# Substitutions in a minibinder against YxlF

The starting design was a 63-residue minibinder that set a helix and three strands against YxlF, a putative ABC transporter ATP-binding protein from Streptomycetaceae.

Target sequence: MSREHPDRAGGASVALSGISKRFGDHQALQDVSFELRPGKVTGLLGPNGAGKSTLLRILLGLARPDAGTAHVLGAAPGTAPRSARRIGVLMDSVGFPPRMTVRRQLQISAVALGLPASRVDEVLAQVGLEGDATRRRIGACSTGMRQRLALAVALLPDPELLILDEPLNGLDPDGIRWMRRLVERAAAEGRTVLMASHMLSEVEQSVDDIVVLRRSVLFTGTLQDLVRQGHGRLEDAYFGLVEGSAPRLEDSRA

Starting design: MKKPKISEEEAKKKAKEFLKKALAKYLKDPKLSIKEIGVWPSYANVIFMKKGKFYGFIELDLD

The predicted pose of the binder on its target:
Amino acid sequence: MSREHPDRAGGASVALSGISKRFGDHQALQDVSFELRPGKVTGLLGPNGAGKSTLLRILLGLARPDAGTAHVLGAAPGTAPRSARRIGVLMDSVGFPPRMTVRRQLQISAVALGLPASRVDEVLAQVGLEGDATRRRIGACSTGMRQRLALAVALLPDPELLILDEPLNGLDPDGIRWMRRLVERAAAEGRTVLMASHMLSEVEQSVDDIVVLRRSVLFTGTLQDLVRQGHGRLEDAYFGLVEGSAPRLEDSRA
Amino acid sequence: MKKPKISEEEAKKKAKEFLKKALAKYLKDPKLSIKEIGVWPSYANVIFMKKGKFYGFIELDLD
Repeated sequence: MSREHPDRAGGASVALSGISKRFGDHQALQDVSFELRPGKVTGLLGPNGAGKSTLLRILLGLARPDAGTAHVLGAAPGTAPRSARRIGVLMDSVGFPPRMTVRRQLQISAVALGLPASRVDEVLAQVGLEGDATRRRIGACSTGMRQRLALAVALLPDPELLILDEPLNGLDPDGIRWMRRLVERAAAEGRTVLMASHMLSEVEQSVDDIVVLRRSVLFTGTLQDLVRQGHGRLEDAYFGLVEGSAPRLEDSRA
Repeated sequence: MKKPKISEEEAKKKAKEFLKKALAKYLKDPKLSIKEIGVWPSYANVIFMKKGKFYGFIELDLD
């Protein structure tokens, strides 16, 4: 058996070229181009309504772009079977059934993916939901416990690409630190991570690369490059980019 | 030439039928809804739910 020639053997690869998407009169994305470096954490920043959710849906093959191309894990959406088993997703806007137990939610999700029952115990251990926690009804769980469950669902397929939509929302400081460590570990294990967030200080501590989005790409590059533009502060660089698309009397010091 | 073989509504019906069969042993009443679906020539990516709550993201083979 010949080993296939590796173009980019270490690479879960995401590449977007000229992506545009419109919903009625609303231009959600316009000429969006960027890549995700494999094995790195990329922060997707932008204000609410910037097109982050639309972009994530295109990456997941849940929405078709009106123009441009997307390549996810080396293939356009719709061209490779079982790509959903290579992508893990944590959705911001969706909760879990409150009467369902933690374990049963994971069992149902695993069965739908065609995964073995042993995978449930593995992800529970990975997110620190063990013992009595696994039998707890989701409605009785803290926000942090529910977020750990959401991440366990995302990890079920042992993904090459992990897409996290606002994963820090509602977490206390301990939960934020826990999520950061998990994201760092996932990348260190070779996974590509995309984290959509508006929490700049926490993103600054967690990511290698940044994409700033407001319908279009305002910046793509390393965290260090963006921080340099803000005189050593991510927040200054970010607001300079975002507010630069709207009139202001003072966009820096007076 | 990339044209969907079936409509979005037909794909949603197939997704519900697949999930009903796949989850029959695990859900007593597998009334599931399709939250989001992206239909492609040979497969669909699906977010499915029960009572508006997230259950999973899957790929449905249309061939």

Binder strand 1 lay against target Arg57, Gly61, Leu62 and Arg64. Strand 3 ran from target Gly95 to the loop around target Arg82, while the binder's helix and following loop covered target Ile108, Val111 and Ala112. All structures and binding effects here were computed rather than measured, and may be mistaken. Each mutant was built on and compared with the working design, the best up to that point.

## 1. Y26M and E59S

Binder loop residue Tyr26 touched target Val111 and made a backbone hydrogen bond to Arg104; Glu59, in strand 3, bonded to the target backbone from Arg82 to Ala84. Predicted binding was much weaker. The mutant could not be placed reliably, leaving the cause unresolved.

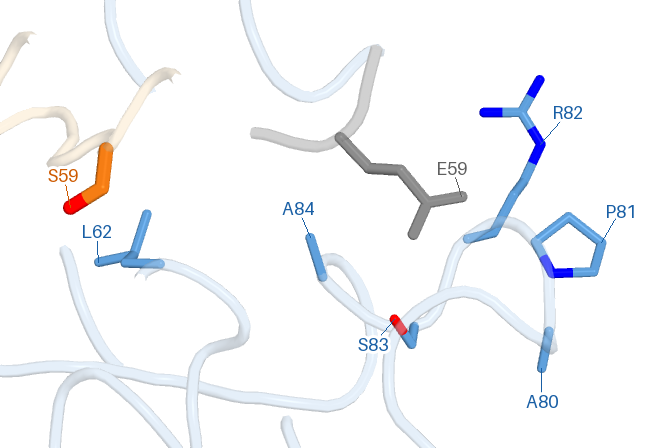
E59S overlaid on the earlier pose near target Arg82 and Ala84, with the old side chain gray, the new one orange and target residues blue. Only one of the repeated predictions is pictured each time, with dashes for its possible hydrogen bonds; only those that persist from model to model count as bonds in the text.

## 2. W40Q and Y43H

Trp40, in binder strand 1, lay against target Gly61, Arg64, Pro77 and Gly78 and hydrogen-bonded to the Gly61 backbone. Binder Tyr43 bonded to the target Gly78 backbone. The pair was predicted to be harmful. No dependable pose emerged; smaller, polar side chains may have covered these loops poorly.

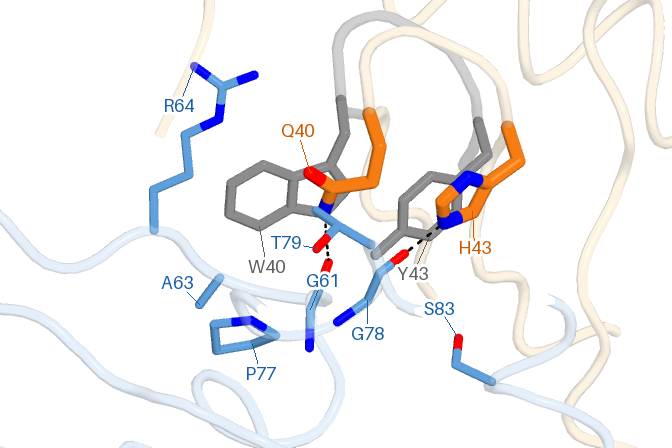
W40Q and Y43H beside target Gly61, Arg64, Pro77 and Gly78.

## 3. I37L and W40Y

In binder strand 1, Ile37 only grazed target Leu62, whereas Trp40 bridged the target loops at Gly61 and Pro77. The mutant had much weaker predicted binding, and its placement was uncertain. Tyrosine perhaps lacked the reach of tryptophan's fused rings, although I37L could have contributed.

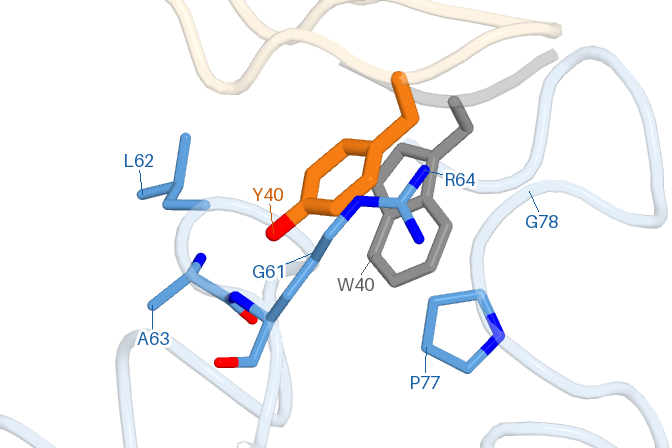
W40Y overlaid on the earlier pose near target Gly61, Arg64 and Pro77.

## 4. L27Y and K50R

Binder loop residue Leu27 touched target Ile108, while Lys50, in strand 2, had no lasting contact. Predicted binding was much stronger, and this mutant became the working design. Tyr27 spanned target Pro97, Met100 and Ile108, and binder Arg50 rested on Pro97 and hydrogen-bonded to the Gly95 backbone. Broader nonpolar coverage and the added bond were both plausible causes.

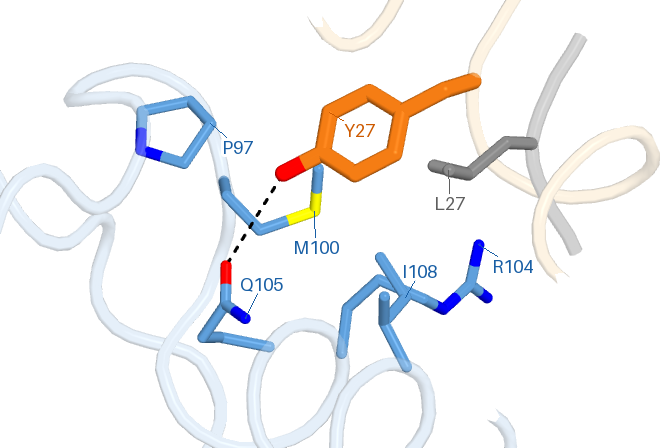
L27Y beside target Pro97, Met100 and Ile108.

## 5. G38R and Y55T

Binder Gly38, in strand 1, brushed target Gly61 and Leu62; Tyr55, in strand 3, touched target Phe96 and hydrogen-bonded to Gln105. These substitutions were predicted to be very harmful. Without a reliable pose, crowding at position 38 could not be distinguished from loss of the ring at 55.

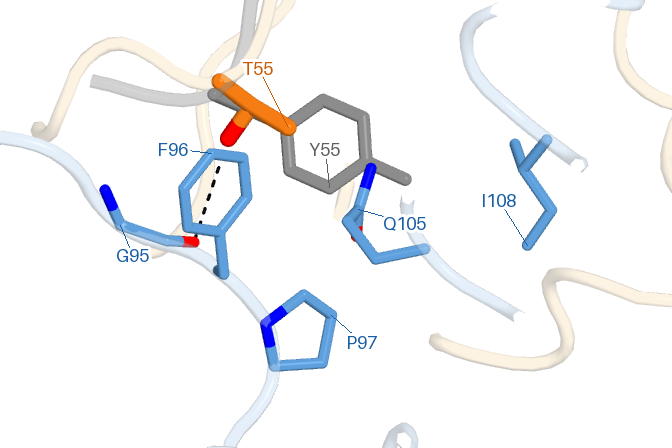
Y55T near target Phe96, Pro97 and Gln105.

## 6. W40V and F57Y

Binder Trp40 covered target Gly61, Arg64, Pro77 and Gly78, and Phe57, in strand 3, sat among target Leu60, Ala84 and Val89. Much weaker binding was predicted. Binder Tyr57 met target Ser83, Ala84 and Ile87, but Val40 made no persistent contact, and binder Glu36 lost its salt bridge to target Arg57. Given mutants 2 and 3, removing tryptophan seemed the likelier cause.

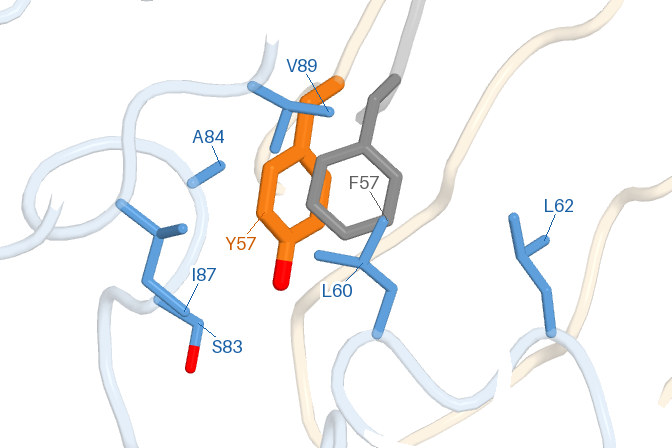
F57Y among target Leu60, Ser83, Ala84, Ile87 and Val89.

## 7. R50G and Y55R

Binder Arg50 engaged target Gly95 and Pro97, and binder Tyr55 engaged Phe96 and Gln105. Replacing both made predicted binding far weaker. Gly50 offered no stable contact, and Arg55 only skimmed the target, chiefly from Ser93 to Gly95. The pair probably stripped support from this target loop.

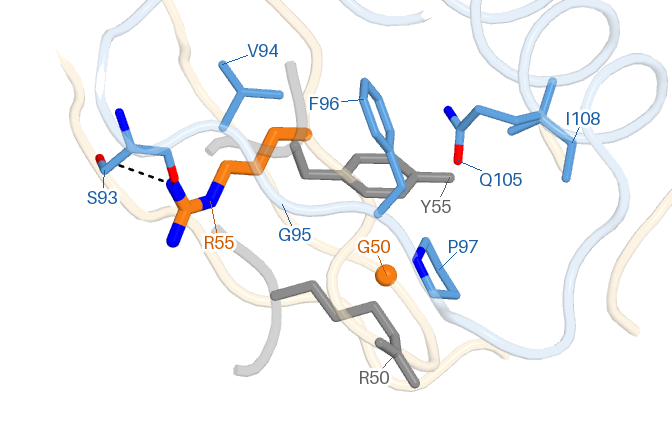
Y55R and R50G near target Gly95, Phe96, Pro97 and Gln105.

## 8. M1E and D61N

The binder's terminal Met1 touched target Thr79, and Asp61, in strand 3, formed a salt bridge with target Arg82. The pair was predicted to be harmless but gave no gain and was not kept. Both contacts disappeared, as did the salt bridge from binder Glu59 to Arg82, suggesting that these interactions contributed little.

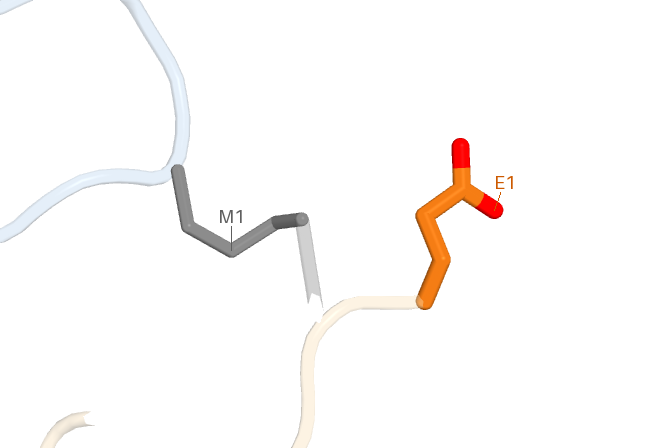
M1E, with the old binder overlaid on the new pose and no target residue close enough to draw.

## 9. R50K and F54K

Binder Arg50 bonded to target Gly95. Phe54, in binder strand 3, touched target Val89 and Met91 and paired backbone to backbone with Ser93 and Gly95. Predicted binding weakened sharply, and no trustworthy pose was obtained. R50K reversed part of mutant 4, while F54K plausibly put a charge against a nonpolar patch.

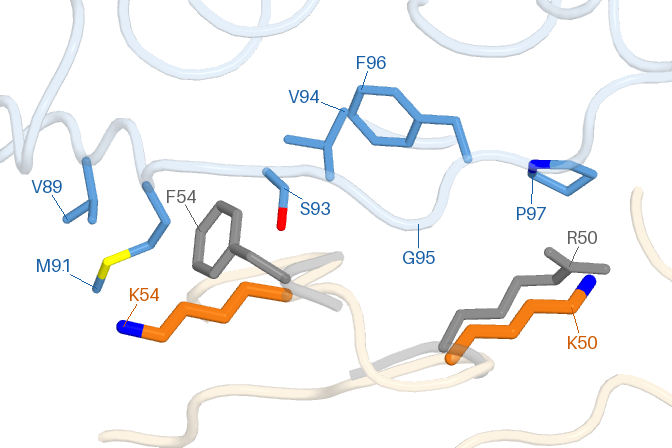
F54K and R50K overlaid on the earlier pose near target Val89, Met91 and Gly95.

## 10. R50N and E59V

Binder Arg50 contacted target Gly95 and Pro97; binder Glu59 paired with the charge of target Arg82 and bonded to the Ala84 backbone. Predicted binding was essentially unchanged, and the working design stood. Asn50 preserved the Gly95 hydrogen bond, Val59 touched target Ala84 and Arg85, and binder Asp61 moved its salt bridge from Arg82 to Arg85. These contacts may have offset the losses.

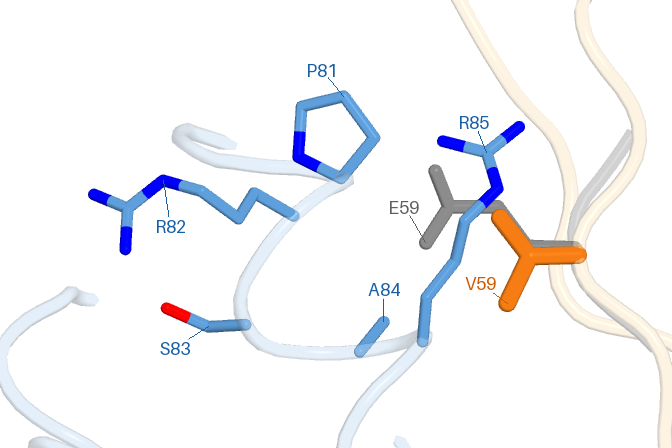
E59V beside target Arg82, Ala84 and Arg85.

## 11. L23F and D61A

Leu23, in the binder helix, rested on target Ile108, and binder Asp61 paired with target Arg82. The substitutions were predicted to be neutral and were not carried forward. Phe23 still touched Ile108, while Ala61 lost contact. As in mutant 8, the Asp61 salt bridge appeared dispensable.

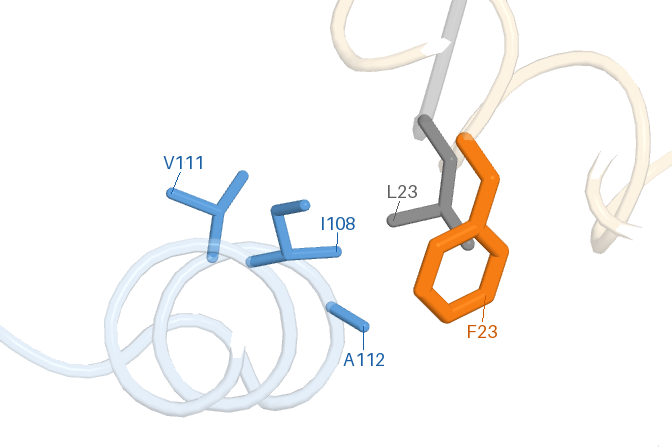
L23F near target Ile108, Val111 and Ala112.

## 12. W40L and F54K

Binder Trp40 spanned the target loops at Gly61 and Pro77, and binder Phe54 covered target Val89 and Met91. This combination was predicted to be very harmful. The mutant had no well-defined placement, so neither substitution could be singled out, though the result fitted earlier predictions on removing these rings.

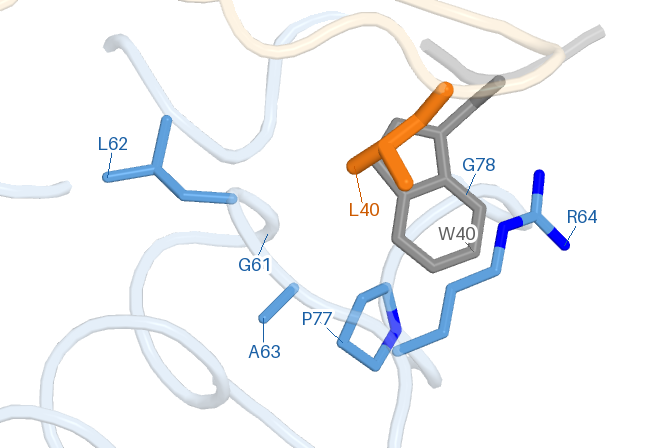
W40L overlaid on the earlier pose near target Gly61, Arg64 and Pro77.

## 13. K16L and F57Y

Lys16, in the binder helix, had no regular target partner; binder Phe57 touched target Leu60, Ala84 and Val89. Predicted binding was stronger, and both substitutions entered the working design. Leu16 remained out of contact. Tyr57 kept the ring's contacts, reached target Ile87 and hydrogen-bonded to the Leu60 backbone, which binder Asn45 released. The hydroxyl may have suited this mostly nonpolar pocket, but binder Leu23 and Tyr26 also gained contacts, so an indirect effect of K16L remained possible.

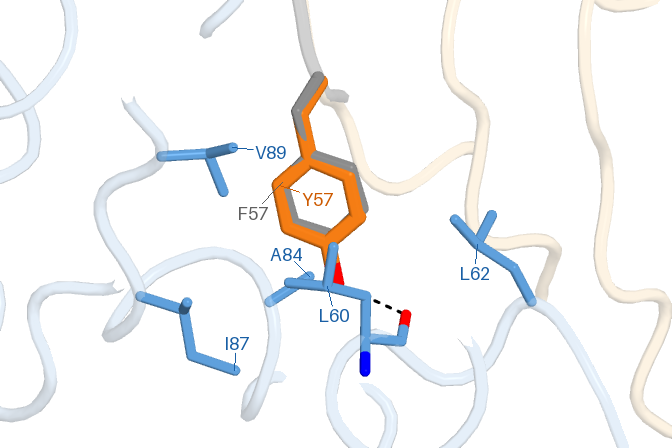
F57Y among target Leu60, Ala84, Ile87 and Val89.

## 14. Y26L and I58T

Binder Tyr26 lay against target Arg104 and Val111, and Ile58, in strand 3, against target Ala112 and Leu113. The pair was predicted to be harmless, without benefit, and was set aside. Leu26 retained the backbone bond to Arg104 and also reached target Gln107 and Ile108. Thr58 exchanged nonpolar contacts for a hydrogen bond to the Ala112 backbone. Gains and losses apparently balanced.

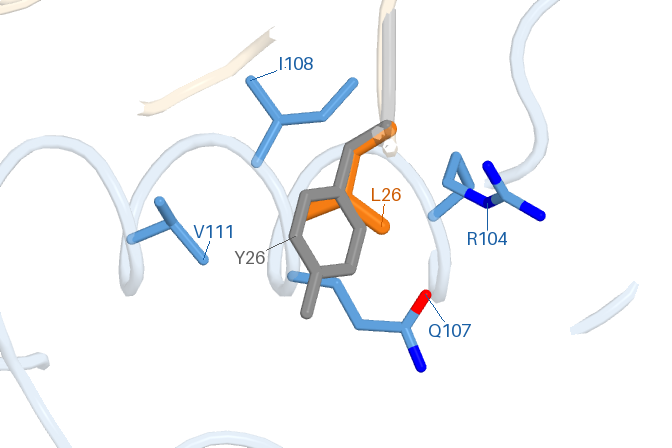
Y26L beside target Arg104, Gln107, Ile108 and Val111.

## 15. G38N and R50Y

Binder Gly38 lightly touched target Gly61 and Leu62, while binder Arg50 bonded to Gly95 and rested on Pro97. The mutant showed weaker predicted binding. Asn38 gained a hydrogen bond to the Gly61 backbone, and Tyr50 lay along target Gly95 to Pro98 without bonding to Gly95. That loss, with contacts shed by binder Leu23 and Tyr26, may have outweighed the additions.

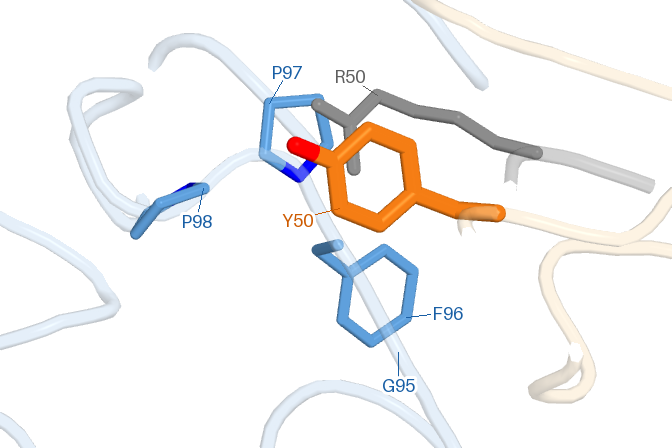
R50Y alongside target Gly95, Phe96, Pro97 and Pro98.

## 16. M49A and E59Q

Met49, in binder strand 2, had no sustained contact; binder Glu59 touched target Pro81 and bonded to the backbone of Arg82 and Ala84. The substitutions were predicted to be helpful and joined the working design. Ala49 stayed off the target, while Gln59 bonded to the backbone of target Ala80, Arg82 and Ser83 and to the Ser83 side chain. An amide both donates and accepts hydrogen bonds, which probably suited this loop, although M49A was not tested separately.

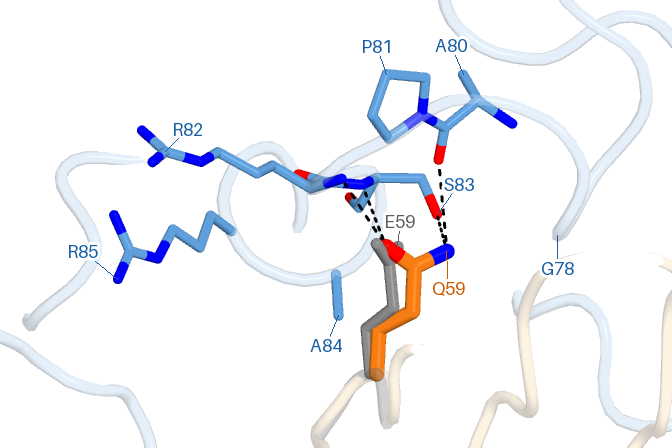
E59Q beside target Ala80, Arg82 and Ser83.

## 17. N45I and I47W

In binder strand 2, Asn45 again bonded to the target Leu60 backbone, and Ile47 touched target Leu62. Binding was predicted to be much weaker. The binder shifted, with Ile45 on Leu62 and Trp47 against target Arg57 and Met91, while binder Leu23 left target Ile108 and Val111. Added bulk, the lost hydrogen bond or both may have unseated the sheet.

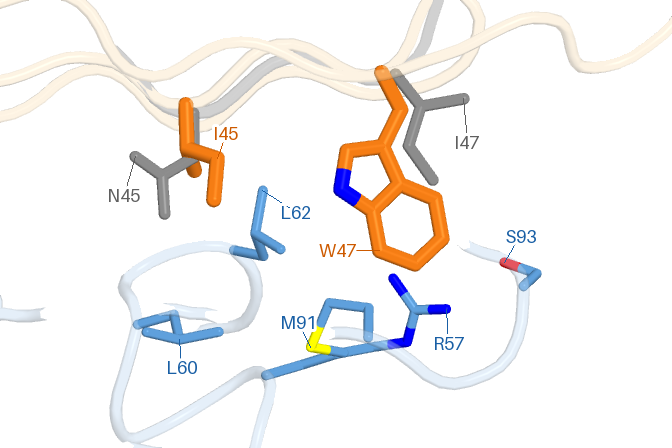
I47W and N45I near target Arg57, Leu60, Leu62 and Met91, with the old binder overlaid on the new pose.

## 18. E36Y and R50L

Glu36, in binder strand 1, touched target Leu62 and formed a salt bridge with Arg57; binder Arg50 engaged target Gly95 and Pro97. This pair was predicted to be harmful. Tyr36 still touched Arg57 and Leu62, and Leu50 touched Pro97, but the salt bridge and the Gly95 hydrogen bond were gone. Packing alone apparently could not replace them.

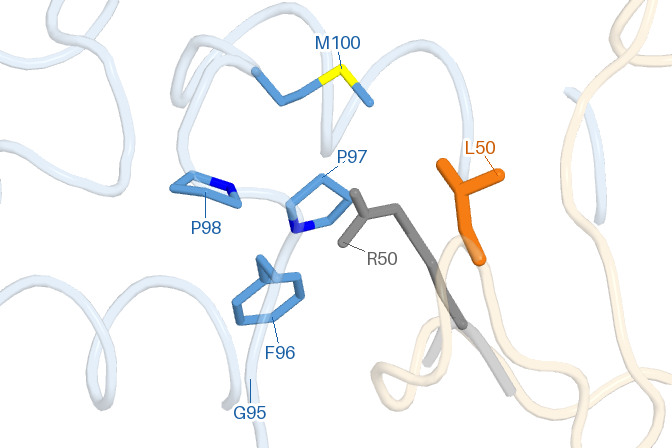
R50L near target Gly95, Pro97 and Met100.

## The final design and what the predictions favored

Mutant 16 was the best overall, carrying K16L, L27Y, M49A, K50R, F57Y and E59Q. Its predicted binding was much stronger than that of the starting design, and its interface was modelled with confidence.

Final design: MKKPKISEEEAKKKALEFLKKALAKYYKDPKLSIKEIGVWPSYANVIFARKGKFYGYIQLDLD

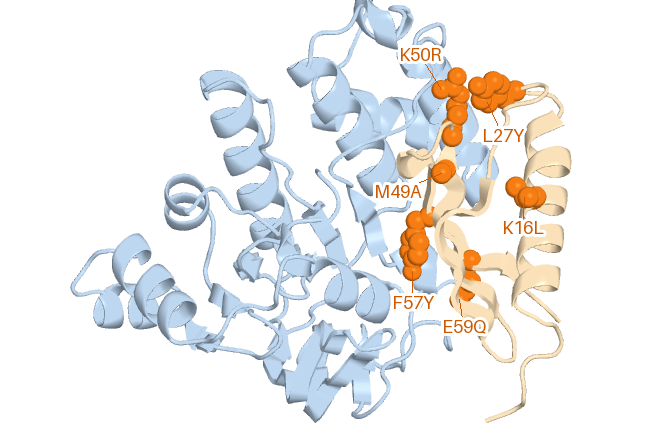
The final complex, with the target pale blue, the binder pale orange and side chains that differ from the start as orange spheres.

Because substitutions came in pairs, individual preferences were inferred. The predictions favored aromatic binder residues across the interface: Trp40 between the target loops at Gly61 and Pro77, Phe54 on target Val89 and Met91, Tyr27 and Tyr55 around target Pro97 and Ile108, and Tyr57 beside target Leu60. They also favored polar side chains that reached target backbone, namely a donor such as Arg50 for target Gly95 and Gln59 for the loop around target Arg82, along with an acidic Glu36 opposite target Arg57.

Binder positions 1, 23, 26, 58 and 61 accepted changes in at least one pairing. The predictions argued against replacing Trp40, putting charged or small polar residues at 54 or 55, giving up the hydrogen bond at 50, or combining bulky nonpolar residues at 45 and 47. Both mutants that enlarged binder Gly38 also had weaker predicted binding, though their partner substitutions could have been responsible.